The target was a DUF3850 domain-containing protein with the sequence: MNLIDKLGGYDVVKAKSESDILYGEKIYLKRALLEYRRQNEIYEIGDLVVFKEEYSKDSVIHKIDSLRAGTKCLRHATDEEIEKGG

The starting binder was a nanobody, numbered here sequentially along its chain: QVQLVESGGGLVQTGDSLRLSCAASGRTFSTKDVGWFRQAPGKERELVAAISSDGGREYYADFAKGRFTISRDNAKNMLYLRMSSLKPEDTAVYYCAALRKEYGGGVFEMSFYWGQGTQVTVSS

Modelled complex:
């Protein structure tokens, strides 16, 4: 999904999502940013993640609060996992 | 809880105008930011236009500017999208959406109440 490219690139969209715009537009742009991170295996503080299945057998959702330990063992939680609580 | 029902879609020709309507159930429509999304086959759902609860702020996607007008009538619980100068690339299912402020989760689709959609087809 390259919606971010259509909207002017990741940094342009991120800046717009943090500006004074309608809340529904913020949510829409933040979704586009998240889909980009999911597709490119990029992680930011605040992202919802789970351990990859080869490292853990459960799907307990964690929220990233630091990137110092790396993200090798992680993947983004899917919408389905978030909806179900993990 | 709010139910949203879109109407006004149809088959039109390039250059035509069309007015979409969205009827909302429930007393809380006037407290919600609302908007229109569209989804063409094989594409992601994209934001078309949005309007604040009091009507004071509007947003239009670049493709909609100058051609589409969003409006709301809080007394009648109605949301409208007037589309003019329609093009084949405007062909899509159009969805009415209302912001679900109480939802604090991270799932985009759960951030809104959605209608079932109305098909707009613009022939060349």
């Amino acid at each position: 999904m390259n919606l971010i490219d259509k909207l002017g690139g990741y940094d342009v969209v991120k800046a717009k999502s943090e500006s004074d715009i309608l809340y529904g537009e913020k949510i829409y742009l933040k979704r586009a940013l998240l889909e980009y991170r999911r597709q490119n295996e990029i992680y930011e503080i605040g992202d919802l993640v789970v351990f990859k299945e080869e490292y853990s057998k459960d799907s307990v959702i964690h929220k990233i609060d630091s990137l110092r330990a790396g993200t090798k063992c992680l993947r983004h939680a899917t919408d389905e996992e978030i909806e179900k609580g993990g | 809880q709010v139910q949203l029902v879109e109407s006004g879609g149809g088959l039109v020709q390039t250059g035509d105008s069309l007015r979409l309507s969205c009827a909302a159930s429930g007393r809380t429509f006037s407290t919600k930011d609302v908007g229109w999304f569209r989804q063409a086959p094989g594409k992601e759902r994209e934001l078309v236009a949005a309007i604040s609860s009091d009507g004071g702020r509007e947003y239009y996607a670049d493709f909609a500017k100058g051609r589409f007008t969003i409006s709301r009538d809080n007394a009648k619980n109605m949301l409208y999208l007037r589309m003019s100068s329609l093009k084949p690339e405007d062909t899509a299912v159009y969805y009415c959406a209302a912001l679900r402020k109480e939802y604090g989760g991270g799932v985009f689709e759960m951030s809104f109440y959605w209608g079932q959609g109305t098909q707009v087809t613009v022939s060349s």

All structures and effects on binding were predicted from computer-generated interfaces, and none was measured.

The first candidate combined S52A in CDR2 with F108S in CDR3. The binder's Ser52 had only grazed the target's Leu22, whereas Phe108 had packed against Ile27, Tyr28 and Arg31 on a target helix. The predicted effect on binding was unfavorable, and the starting design was kept. No reliable binding arrangement emerged. The loss of a large aromatic side chain seemed the likelier cause, although the pairing left the two replacements unresolved.

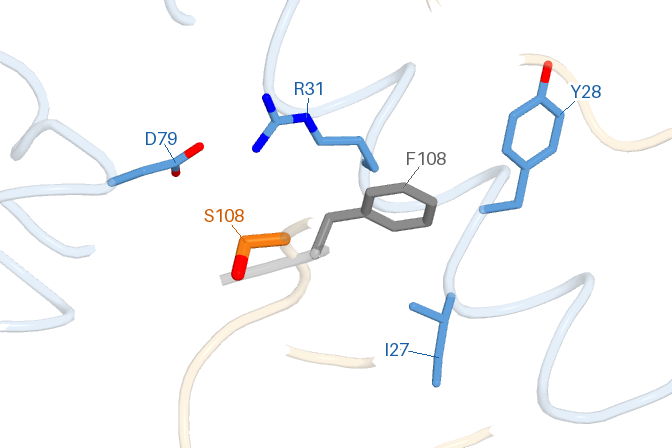
F108S, overlaid on the earlier pose, with the old side chain in gray, the new one in orange and target residues Ile27, Tyr28, Arg31 and Asp79 in blue. The close-ups each come from a single predicted structure, whose polar contacts are dashed; the text goes by what most predictions agree on, which may be fewer bonds.

The next candidate carried D33E in CDR1 and E109D in CDR3. Asp33 had made marginal contact with the target's Leu22 and Tyr23. Glu109 had formed a salt bridge with the target's Arg31 but also lay near the like charge of Asp79. Compared with the starting design, the pair was predicted to enhance affinity, and both replacements were carried forward. Glu33, longer by one methylene group, packed against Leu22 and Tyr23 and hydrogen-bonded to the backbone of Tyr23 and Gly24. The shorter Asp109 made no consistent contact, giving up both the salt bridge and the repulsion. Better reach at position 33 was a plausible explanation, but relief of that repulsion could also have contributed.

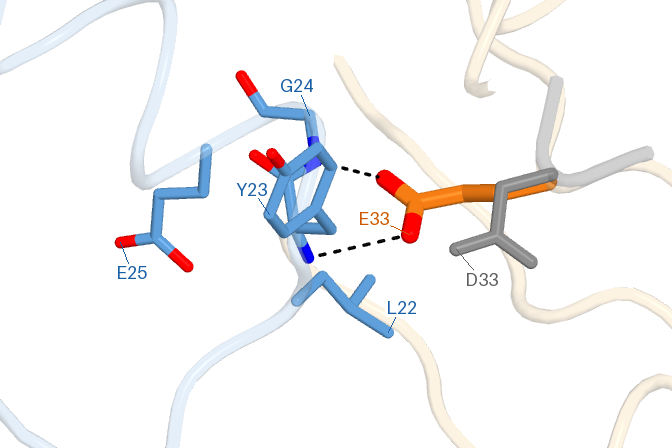
D33E beside target residues Leu22, Tyr23, Gly24 and Glu25.

The replacement F108Y added a hydroxyl group to the binder ring that rested on the target's Ile27, Tyr28 and Arg31. With this change, the binder's predicted hold loosened greatly, and Phe108 was retained. The candidate could not be placed on the target with confidence. The site may have lacked room for the hydroxyl, or a partner to compensate for its removal from water.

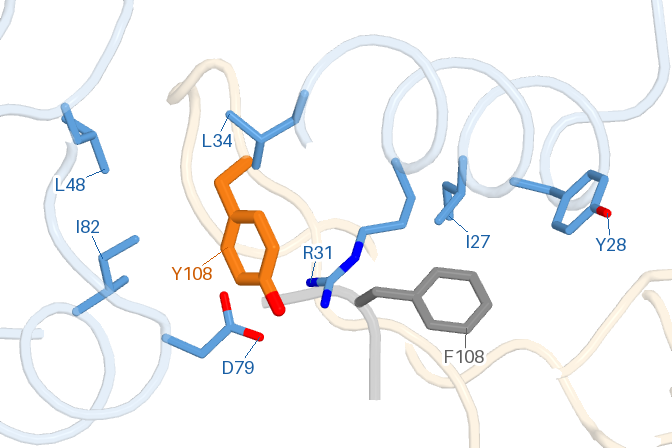
F108Y, overlaid on the earlier pose, among target residues including Ile27, Tyr28, Arg31, Leu34 and Ile82.

F108S was then made alone, removing the ring from the same three target residues. The candidate was expected to fall far short of the best design so far and was set aside. Again there was no dependable model of the complex. This time the effect belonged to position 108 alone, and it suggested that a small polar side chain could not replace the nonpolar surface of phenylalanine.

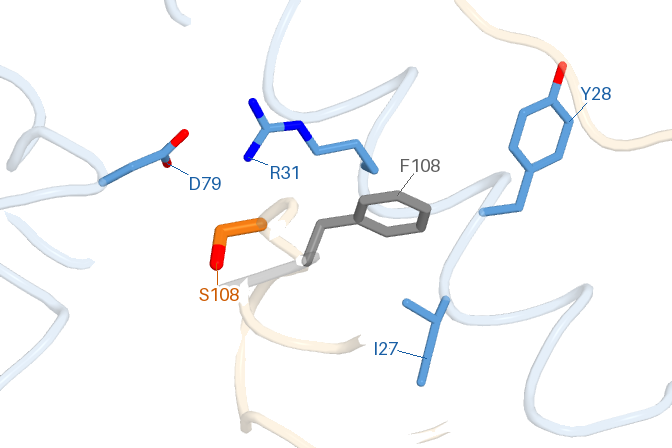
F108S beside target residues Ile27, Tyr28, Arg31 and Asp79.

Another candidate joined E58L in CDR2 to L99R in CDR3. Glu58 had lain at the fringe of the target's Leu22, and Leu99 had packed against its Tyr23. The computed effect on binding was favorable, and both replacements entered the best design so far. Leu58 remained peripheral, and Arg99 still packed on Tyr23. Elsewhere in the binder, Ser111 gained a backbone hydrogen bond to Tyr23, Phe112 gained packing on that residue, and framework contact with the target's Tyr28 shifted from Phe37 to Glu46. The benefit may have come from a closer fit around Tyr23, but neither replacement could be credited separately.

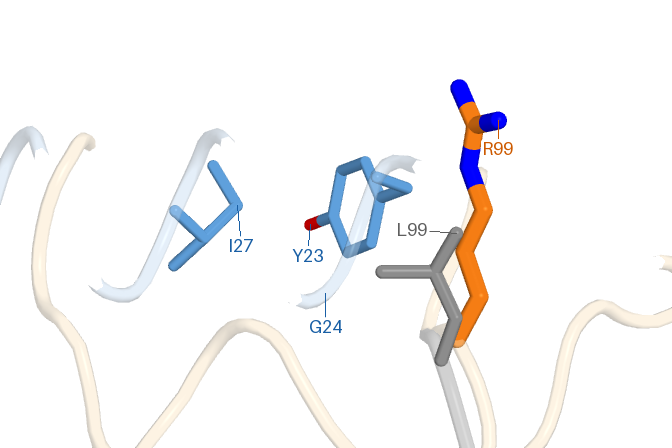
L99R beside target residues Tyr23, Gly24 and Ile27.

R57V altered a CDR2 residue that had formed a salt bridge with the target's Asp20, hydrogen-bonded to its backbone and packed against Leu22. Relative to the best design so far, it was predicted to reduce affinity sharply, so Arg57 stayed. No convincing bound position was found. Valine is short and uncharged, and it presumably could not supply the reach or the polar interactions that arginine brought to this target loop.

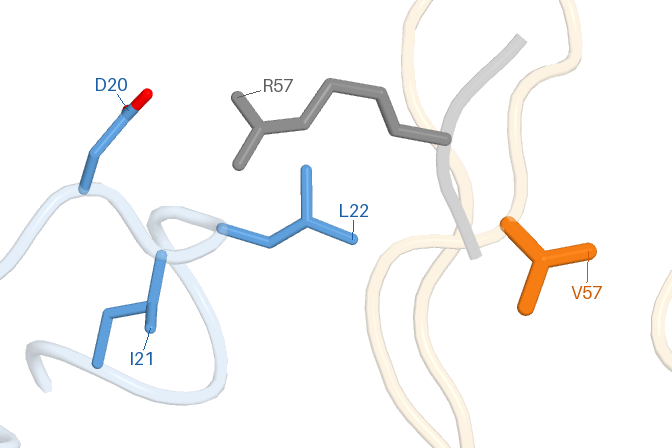
R57V, overlaid on the earlier pose, beside target residues Asp20, Ile21 and Leu22.

E33R was next paired with A50V in CDR2. Glu33 had packed on the target's Leu22 and Tyr23 and bonded to the backbone of Tyr23 and Gly24, while Ala50 had only brushed Leu22. With these replacements, the modelled grip on the target became much weaker, and neither was kept. The position of the binder was left uncertain. Arginine donates hydrogen bonds where glutamate accepts them, which may have disrupted the backbone pairing, although crowding by Val50 was also possible.

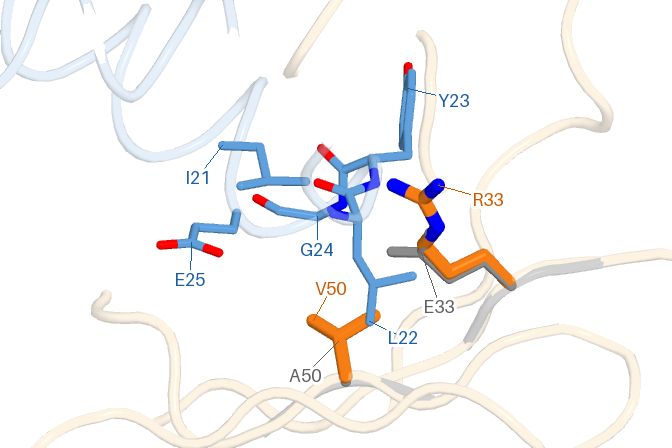
E33R and A50V, overlaid on the earlier pose, beside target residues Ile21 through Glu25.

The following candidate combined E33D with R99F. Both original binder residues had packed on the target's Tyr23, and Glu33 had also supplied its backbone hydrogen bonds and contact with Leu22. This candidate was expected to bind far less well than the best design so far and was discarded. It gave no trustworthy complex. Shortening residue 33 probably withdrew the hydrogen bonds, but the starting design had bound in the models with Asp33, so the bulky Phe99 or the combination may have mattered too.

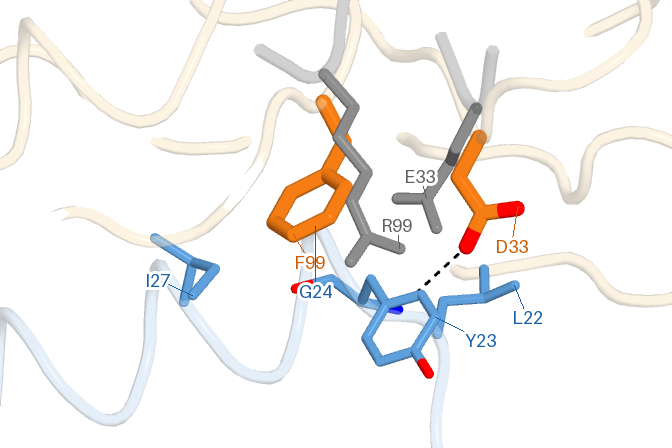
E33D and R99F beside target residues Leu22, Tyr23, Gly24 and Ile27.

Y59R and V107R introduced arginines into CDR2 and CDR3, respectively. Tyr59 had packed against the target's Glu25, and Val107 against Asp79, Ile82 and Glu83. The predicted effect was strongly unfavorable, and the best design so far was unchanged. No well-defined pose remained. Although both sites offered acidic neighbors, the original residues had engaged them through packing, and a long, charged side chain may have fitted poorly at either position.

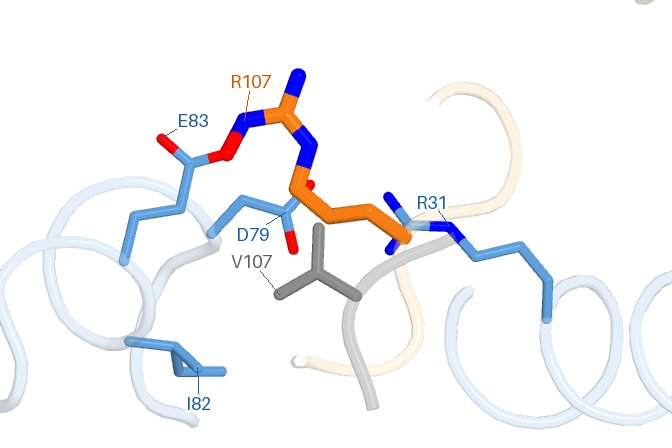
V107R beside target residues Arg31, Asp79, Ile82 and Glu83.

E33N was then combined with F108Y, changing the binder's contacts with both the Leu22 to Gly24 segment of the target and the patch formed by Ile27, Tyr28 and Arg31. Compared with the best design so far, the pair was predicted to lower affinity greatly and was not adopted. The models did not settle on a credible complex. Because F108Y alone had already had this effect, the result revealed little about Asn33.

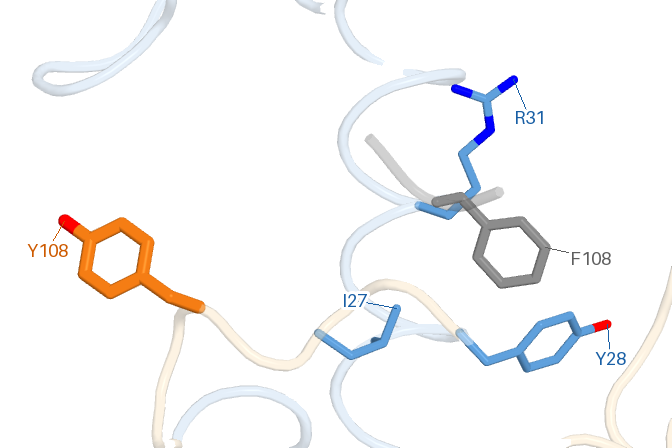
F108Y, overlaid on the earlier pose, beside target residues Ile27, Tyr28 and Arg31.

F112M exchanged a CDR3 ring for a flexible nonpolar chain. Phe112 had packed against the target's Tyr23, Gly24 and Ile27. With methionine, the predicted hold loosened, and Phe112 was retained. Met112 reached only Tyr23, and the binder's Val107 also lost contact with the target's Glu83. A broad, flat ring appeared better able to cover this surface, where glycine's lack of a side chain allowed a close approach to the helix.

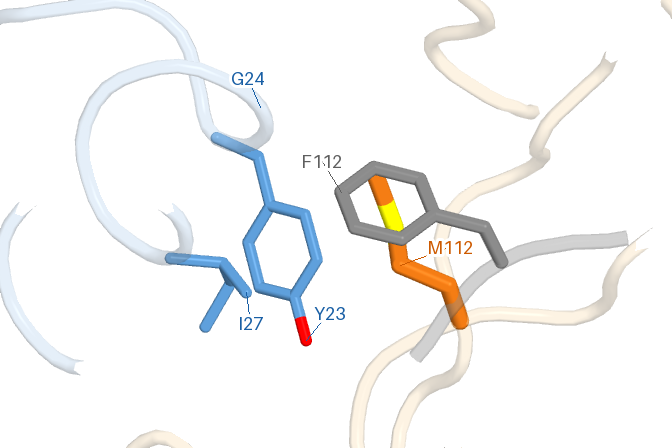
F112M beside target residues Tyr23, Gly24 and Ile27.

E33N then appeared alongside L58T. Glu33 had provided packing and backbone hydrogen bonds around the target's Tyr23, whereas Leu58 had scarcely met Leu22. Given these replacements, the candidate was expected to trail the best design so far by a wide margin, and it was dropped. Its placement on the target was unreliable. The shorter, neutral asparagine was the more likely cause, since position 58 made so little contact, but Thr58 was not examined separately.

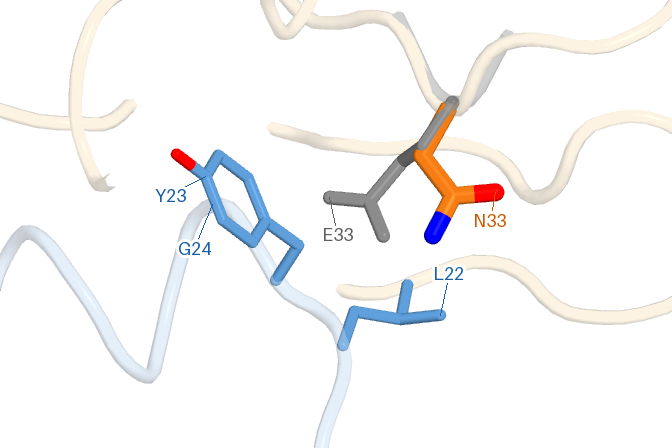
E33N, overlaid on the earlier pose, beside target residues Leu22, Tyr23 and Gly24.

R99D reversed the charge of a CDR3 residue that had packed against the target's Tyr23. Its computed effect on binding was favorable, and the candidate became the best design so far. Asp99 kept the packing contact, while the binder's Arg100 gained a backbone hydrogen bond to Tyr23 and Lys101 came to pack against it. Glu33 lost its bond to the target's Gly24. Leucine, arginine and aspartate had now all packed on Tyr23, so that contact required no particular charge. The smaller aspartate may instead have let the neighboring loop residues close around the tyrosine.

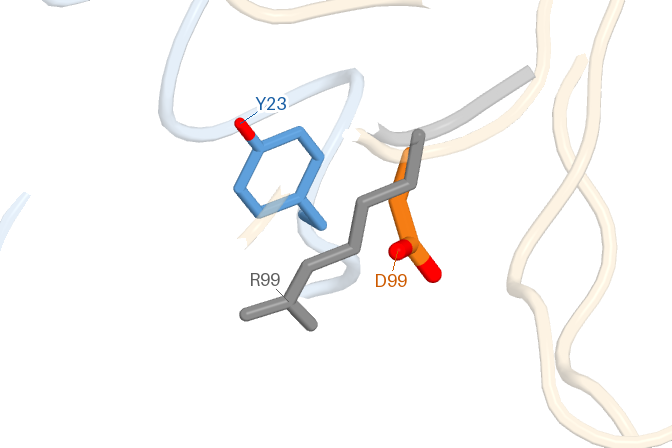
R99D beside target residue Tyr23.

The next candidate carried R57E and the CDR3 replacement K101H. Arg57 had engaged the target's Asp20 and Leu22, and Lys101 had packed on Tyr23. Against the best design so far, the pair was predicted to reduce affinity severely, and both original residues stayed. No secure pose was obtained. Glutamate would have replaced the salt bridge to Asp20 with a repulsion, an explanation consistent with the result for R57V, though the contribution of His101 remained unknown.

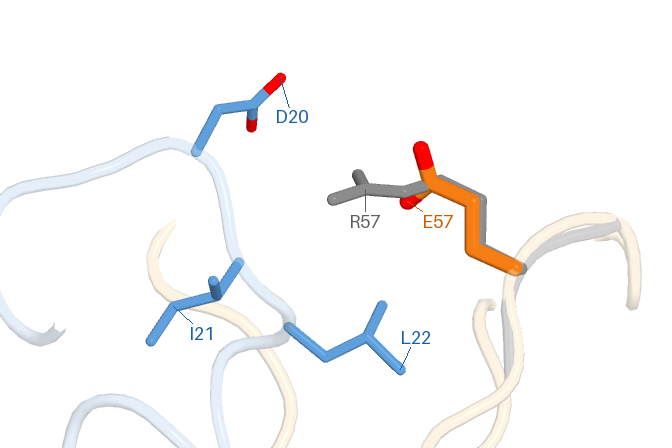
R57E, overlaid on the earlier pose, beside target residues Asp20, Ile21 and Leu22.

Y59D was combined with F108Y. Tyr59 had rested on the target's Glu25, and Phe108 on Ile27, Tyr28 and Arg31. With the two replacements, the modelled hold slackened greatly, and neither was carried forward. The binder again lacked a well-supported position. Asp59 would have placed a negative charge near Glu25, but the presence of Tyr108 prevented any separate judgment of it.

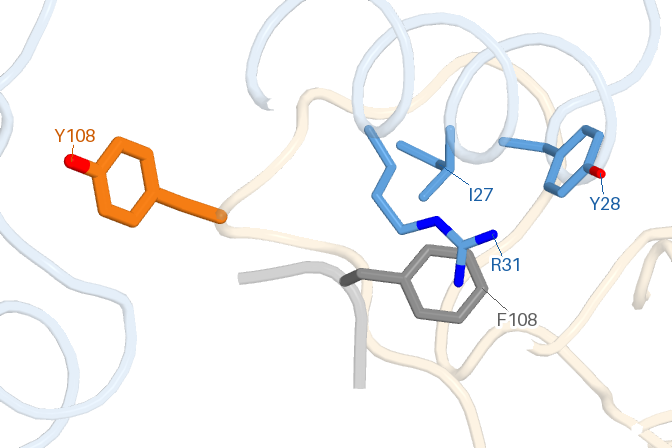
F108Y, overlaid on the earlier pose, with target residues Ile27, Tyr28 and Arg31.

K101I and F108I placed isoleucine at two CDR3 positions. Lys101 had contacted the target's Tyr23, and Phe108 had spanned Ile27, Tyr28 and Arg31. The candidate was expected to fall well below the best design so far, by a large margin, and was rejected. Ile101 still packed on Tyr23, while Ile108 reached Ile27 and Arg31 but missed Tyr28. The binder's Glu33 regained its bond to Gly24, but framework residues Glu44 and Arg45 lost contacts with Arg31, and Val107 lost contact with the target's Asp79. Nonpolar character alone therefore seemed insufficient at position 108, although Ile101 may have shared responsibility.

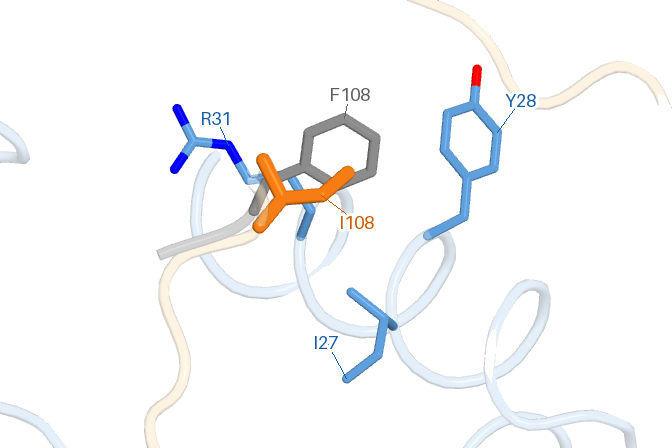
F108I beside target residues Ile27, Tyr28 and Arg31.

The best design overall was the candidate produced by R99D, which differed from the start by D33E, E58L, L99D and E109D. It had a confidently modelled interface and was predicted to bind far better than the starting nanobody.

Its sequence was: QVQLVESGGGLVQTGDSLRLSCAASGRTFSTKEVGWFRQAPGKERELVAAISSDGGRLYYADFAKGRFTISRDNAKNMLYLRMSSLKPEDTAVYYCAADRKEYGGGVFDMSFYWGQGTQVTVSS

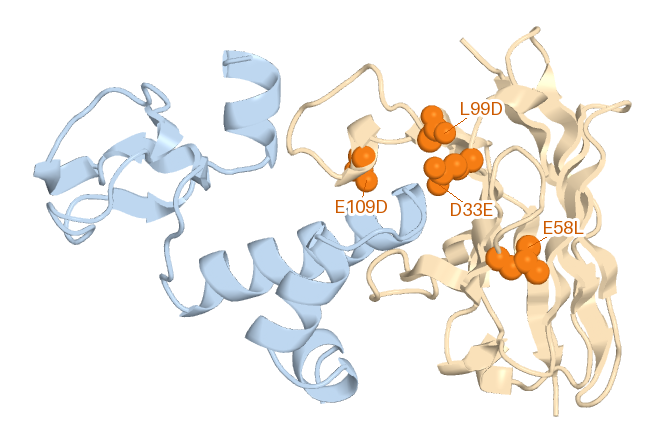
The whole final complex, with the target in pale blue, the binder in pale orange and the side chains that differ from the start as orange spheres.

The predictions favored a binder that covered the target's helical face with aromatic rings and anchored the adjoining loop with polar contacts. Phenylalanine was preferred at binder position 108, against Ile27, Tyr28 and Arg31, and at position 112, against Tyr23, Gly24 and Ile27. Arginine at position 57 paired with the target's Asp20. Around the target's Tyr23, the models favored glutamate at position 33, which reached the backbone, and aspartate at position 99, with contacts from the binder's Arg100, Lys101 and Ser111. Leu58 and Asp109 accompanied predicted gains but had no demonstrated benefit of their own.

Additional packing came from the binder's Tyr59 and Leu47 on Glu25, and from Val107 and Met110 on the target helix bearing Glu83, while framework residues 44 to 47 engaged Tyr28 and Arg31. The predictions argued most clearly against removing or hydroxylating the Phe108 ring, giving up Arg57, or exchanging Phe112 for a flexible chain. Paired replacements also cautioned against shortening Glu33 or reversing its charge, and against trading the packing of Tyr59 and Val107 for charged side chains simply because acidic target residues lay nearby.